User: The target is the Tol-pal system-associated acyl-CoA thioesterase from Gammaproteobacteria.

Target sequence: MSNSDFNSTLDWPVRIYYEDTDAAGVVFYANYLRFMERGRTEWLRALGYEQDALRQVEGMLFTARRINLDYLSPARFNDLLMVRTHLTHLGGASLTFTQDVRRDADGILCCRGVTNVACVDAISLRPRRLPTTLATGLKCC

Starting minibinder: GKDGPRPSARLYQKKNGSVSVDMPVATAKEYAKLSIEQLKKRLSEAKSKEEAENLKAALIAASPDPKKLLKEFKNGIPQ

Computed backbone of the complex, before any changes:
Amino acid sequence: MSNSDFNSTLDWPVRIYYEDTDAAGVVFYANYLRFMERGRTEWLRALGYEQDALRQVEGMLFTARRINLDYLSPARFNDLLMVRTHLTHLGGASLTFTQDVRRDADGILCCRGVTNVACVDAISLRPRRLPTTLATGLKCC
Amino acid sequence: GKDGPRPSARLYQKKNGSVSVDMPVATAKEYAKLSIEQLKKRLSEAKSKEEAENLKAALIAASPDPKKLLKEFKNGIPQ
């Protein structure tokens, strides 16, 4: 985790249920995508940015375009995971998040994700620049 | 999403021994709907190198032992 780019981090708890696991009791990687998406949503919310308001007022959406996932240790039923989210790059029309998913009980890093998120027009879905107020607010965090 | 060319998934092992998967999010979500058995069947039937790499990435992500499975892919064991 790099604080040199941005200071704000958020830990978001996720309890693993059987619905999150395969027959071997191990979390499906797709569910890490869901947990990380919740982490990014709550990270923005904690900074005061509601995505439905961004859509309605600014006409923009975020869409995750590409992700790099590192699988380090499996997570299993009843693990409590902490999804730590921070911003590692702010572009004119994109954000890059780094997210670490750690098991709370032993501190083991289960998964790391680096996600490129594009800002798009809510109607055309074409890339667009971040609204100035949002870009300024994200730089200060 | 569905409107442009999609780069293939990339699988590699980092210096720390972890297995890394880089892929489009839309591809990851598509394969997340499939069981491991369904993914294996589709890999055996894959028609392109790109499709095969995407399916291997999804299988690695679902594996309790990604390092072993990556070795199996490199040795050609999962045909």

Model: Every structure and binding outcome here is predicted rather than measured.

User: Should D22E/A28F in the binder be avoided?

Model: Not necessarily; it is predicted to be neutral, and the starting design remains the reference. Binder E22 keeps the salt bridge to target R66. Binder F28 trades a backbone hydrogen bond to target Y29 for packing against A30, L33 and L69, while binder A32 loses target A30. Gains and losses may cancel.

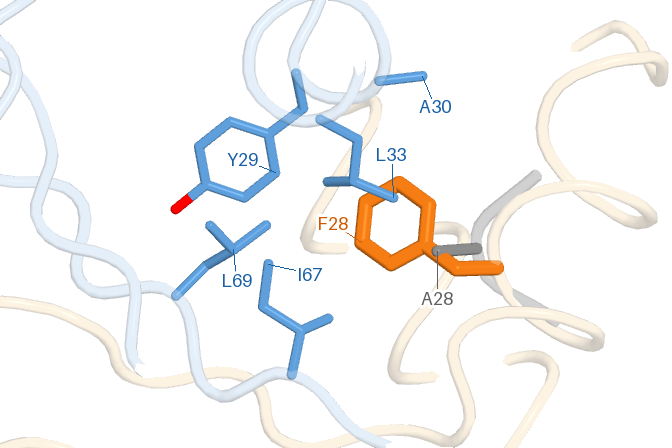
A28F near target Y29, A30, L33 and L69, with the old side chain gray, the new one orange and target residues blue. In every panel, a dashed line is a polar contact in that particular model; only those that persist from model to model count as bonds in the text.

User: Does the K14A/V19L mutant hold on to the target more tightly?

Model: Seemingly not; its predicted grip loosens, and no reliable bound arrangement emerges. Alanine cannot form the salt bridge from binder K14 to target D70. Leucine may also crowd the spot where binder V19, on strand 2, pairs its backbone with target Y71.

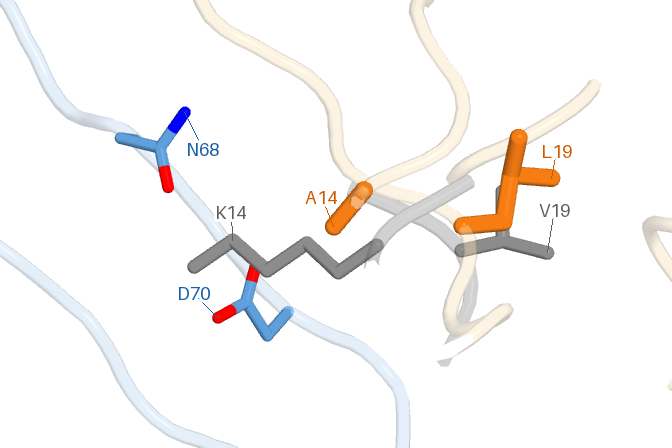
V19L and K14A with target N68 and D70.

User: Would V21I/V25E be a step backward for this binder?

Model: Yes, predicted binding worsens sharply, leaving the binder's placement uncertain. In the reference, binder V21 pairs with target L69, and V25 on helix 1 nestles against target A64 through I67. Burying a charge there could be costly, though the larger isoleucine may contribute.

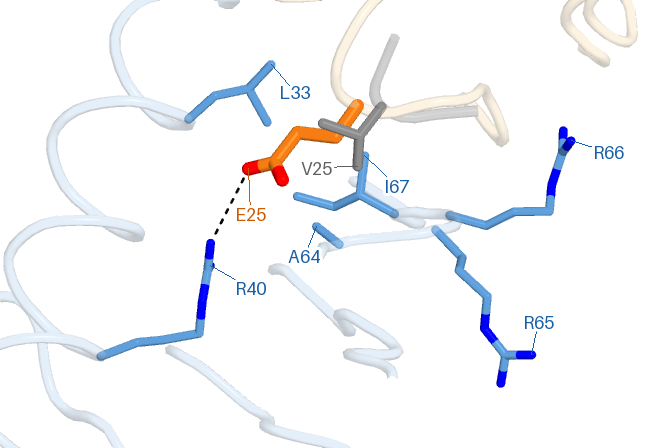
V25E among target L33, R40 and A64 through I67.

User: Is A32S/A61L likely to make the binder stickier toward the target?

Model: Yes, it is predicted to be much stickier, and it becomes the reference. On binder helix 3, L61 keeps alanine's contacts with target Y29 and Y71 and also reaches L69, plausibly filling a hydrophobic gap. On helix 1, S32 exchanges target A30 for F28 and Y29, with a backbone hydrogen bond to Y29. Either swap could drive the gain.

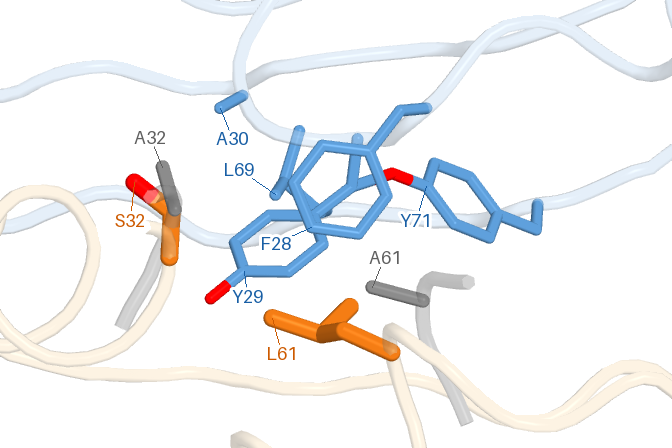
A61L and A32S with target F28, Y29, A30, L69 and Y71.

User: Is N16H/L61I deleterious to binding of the target?

Model: Yes, strongly so in the prediction. Binder I61 retains target Y29 but loses L69 and Y71, perhaps because isoleucine branches too near the backbone. Hydrogen bonds from binder S20 to target N68 and binder A28 to target Y29 also disappear. Binder loop residue N16 only grazes target L72, and histidine finds no lasting partner.

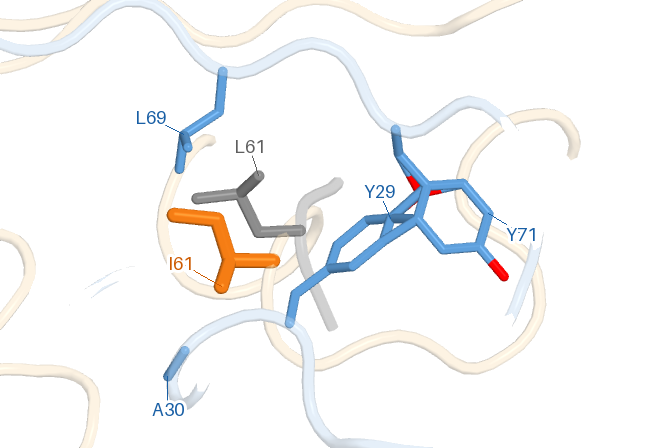
L61I beside target Y29, A30, L69 and Y71.

User: Predict the outcome of V21T/A62L on complex formation with the target.

Model: Complex formation is predicted to be favoured, making this the new reference. Binder T21 keeps the backbone pairing with target L69 while packing against and hydrogen bonding to Y71. Threonine offers valine's shape with a hydroxyl, which may suit this tyrosine. Binder position 62 stays peripheral. Binder V19 and I60 gain contact with target Y71, and L61 gains a backbone bond to target Y29, although binder R6 and S20 lose hydrogen bonds to target R66 and N68, respectively.

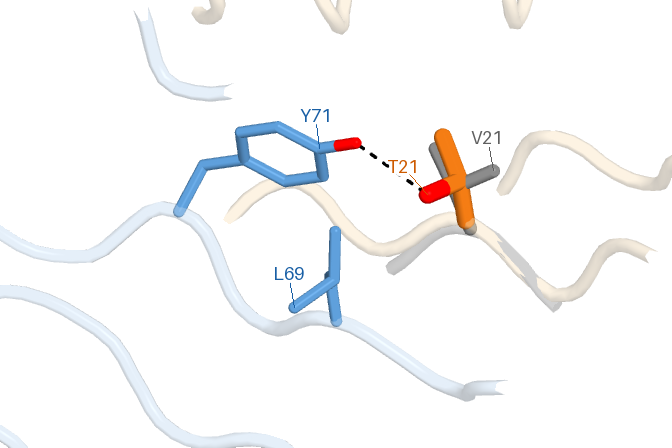
V21T with target L69 and Y71.

User: Should M23Q/L61D be avoided?

Model: Yes, predicted binding drops steeply, with no dependable docking. Aspartate puts a charge where binder L61 rests against target A30 and Y71, probably a poor match. Binder M23 pairs with target I67 through its backbone, so the contacts say little about glutamine's effect.

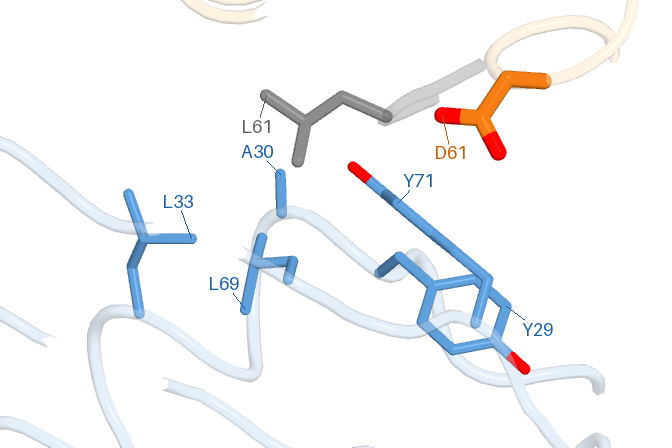
L61D laid onto the reference pose, near target Y29, A30, L69 and Y71.

User: Does the D22E/I60F mutant grip the target more tightly?

Model: Seemingly not; its modelled grip is far looser and its position unresolved. Binder D22 normally bonds to target R66 and N68, while I60 leans on target Y71. Since D22E is tolerated alongside A28F, crowding by phenylalanine is plausible, but glutamate may fit this reference less well.

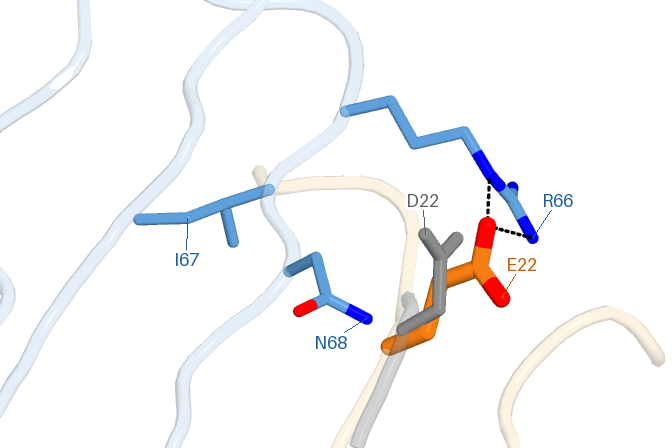
D22E beside target R66, I67 and N68.

User: Would T21V/L61A be a step backward?

Model: Yes, computed binding worsens greatly. Binder A61 keeps the backbone bonds to target Y29 and A30 but loses leucine's packing on A30 and Y71. Target Y71 also loses its hydrogen bond from binder T21 and its packing with binder V19. Backbone pairing alone appears insufficient.

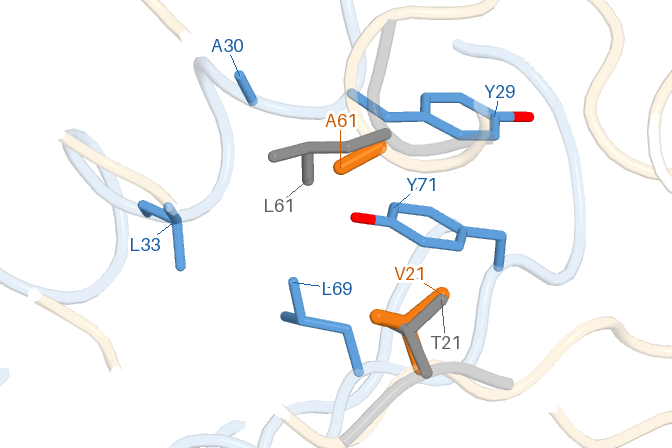
L61A and T21V with target Y29, A30, L69 and Y71.

User: Is S8K/T21V likely to make the binder stickier?

Model: No, it is expected to be less sticky. Binder K8 preserves the loop's backbone bond to target R66. Binder V21 now touches target Y29 but gives up its Y71 contacts, and binder V19, I60 and L61 stop packing on Y71 too. That suggests threonine organizes this patch, though lysine's effect is not separated.

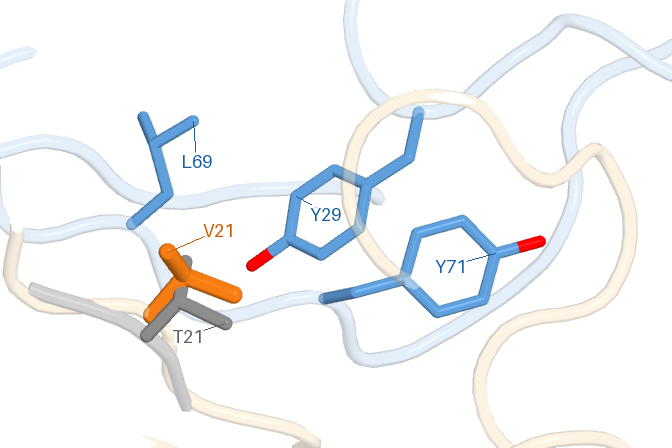
T21V near target Y29, L69 and Y71.

User: Is S20Y/L61V deleterious to binding?

Model: Yes, it is predicted to be highly deleterious, and no convincing complex forms. Tyrosine may be too bulky where binder S20 hydrogen bonds to target D70, and valine may fall short of target A30 and Y71, which leucine reaches.

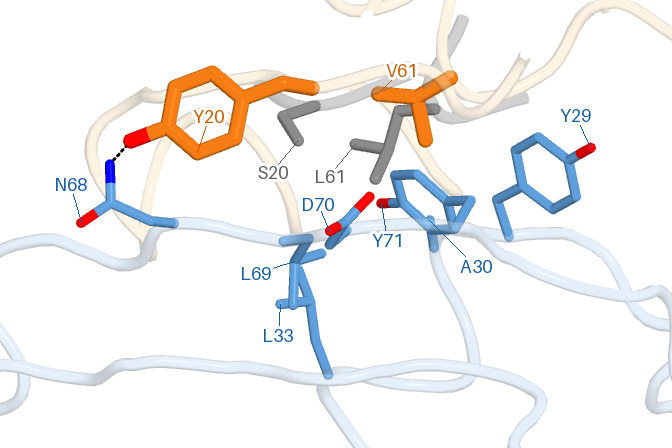
L61V and S20Y with target Y29, A30 and N68 through Y71.

User: Predict the effect of A28P/L62R on complex formation.

Model: It is predicted to be strongly disfavoured, with no settled binding mode. Binder A28 merely brushes target L33, as L62 does target F28 and A30, so lost contacts hardly explain this. Proline may distort helix 1, or arginine may disturb packing around helix 3.

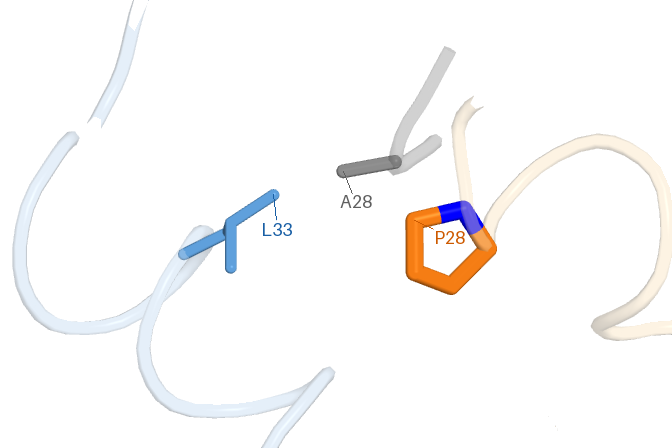
A28P laid onto the reference pose, beside target L33.

User: Should S20V/K29Y be avoided?

Model: Yes, modelled binding falls a long way. Binder V20 touches target D70 but lacks serine's hydrogen bond, and binder V19 and T21 lose their bonds to target Y71. Binder Y29 packs against target L33 and R34, where lysine makes scant contact, but this and other new contacts apparently cannot offset the loosened strand.

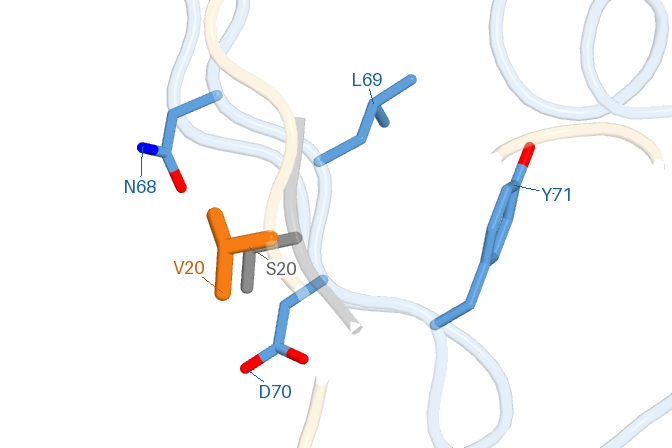
S20V alongside target N68 through Y71.

User: Does V19F/D22E hold the target more tightly?

Model: Seemingly not; its predicted hold is much weaker, and it cannot be placed reliably. Phenylalanine may crowd target Y71, where binder V19 both pairs and packs. The longer glutamate could also upset the bonds to target R66 and N68.

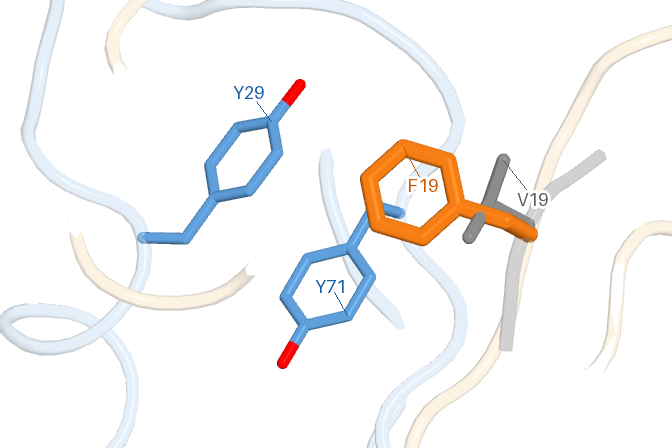
V19F with target Y29 and Y71.

User: Would S8W/S20T be a step backward?

Model: No, the prediction is more like standing still, so the reference stays. Binder W8 keeps the backbone bond to target R66, and T20 keeps a hydroxyl and the bond to target D70. Target R66 loses packing with binder P24 but gains a backbone bond with binder D22.

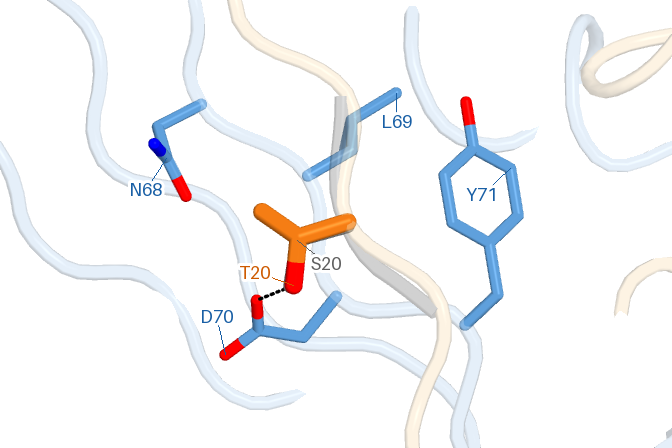
S20T alongside target N68 through Y71.

User: Predict the outcome of S20F/D22Y on complex formation.

Model: It is predicted to be heavily disfavoured, without a trustworthy bound structure. The swaps remove the hydroxyl facing target D70 and the charge facing target R66. Aromatic rings probably suit this polar face poorly.

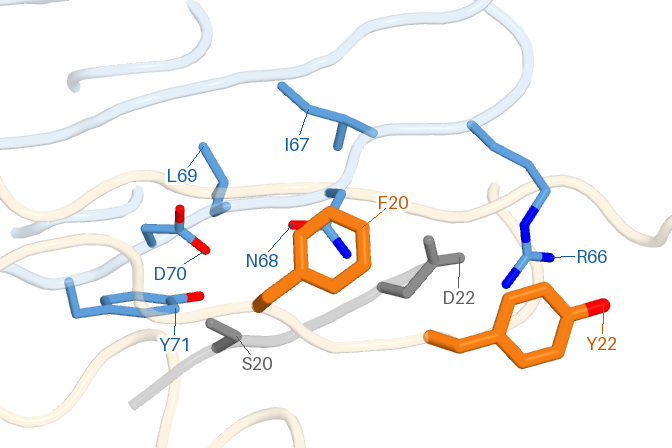
S20F and D22Y laid onto the reference pose, with target R66 through Y71.

User: Which design comes out best overall?

Model: The design carrying V21T/A32S/A61L/A62L, which is predicted to bind far better than the start and has a confidently modelled interface.

Its sequence: GKDGPRPSARLYQKKNGSVSTDMPVATAKEYSKLSIEQLKKRLSEAKSKEEAENLKAALILLSPDPKKLLKEFKNGIPQ

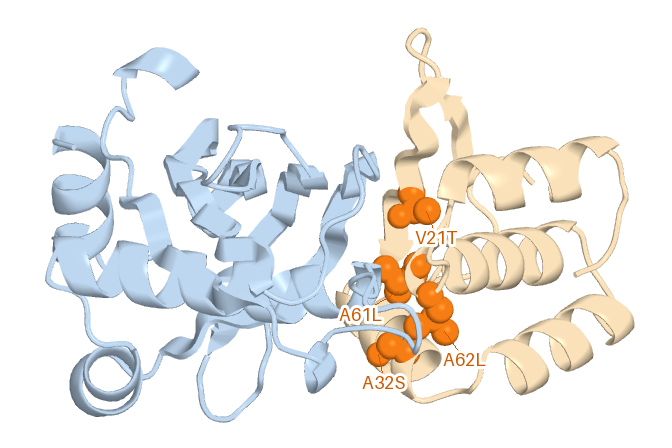
The final complex, with the target pale blue, the binder pale orange and side chains that differ from the start as orange spheres.

User: What does this target want from a binder?

Model: The predictions favour a strand whose positions 19, 21 and 23 pair with the backbone of target Y71, L69 and I67, followed by a compact hydrophobic V25 against target A64 through I67. On the polar face, they favour binder K14 and a small hydroxyl side chain at 20 for target D70, with aspartate at 22 for target R66 and N68. Around target Y29, A30 and Y71, they favour binder L61 together with T21, V19 and I60.

Mutants fare worse in the predictions when they carry shorter, beta-branched or charged residues at binder position 61, aromatic rings at 19, 20, 22 or 60, valine at 20, glutamate at 25, proline at 28 or arginine at 62. Because the swaps come in pairs, each single-position preference remains an inference.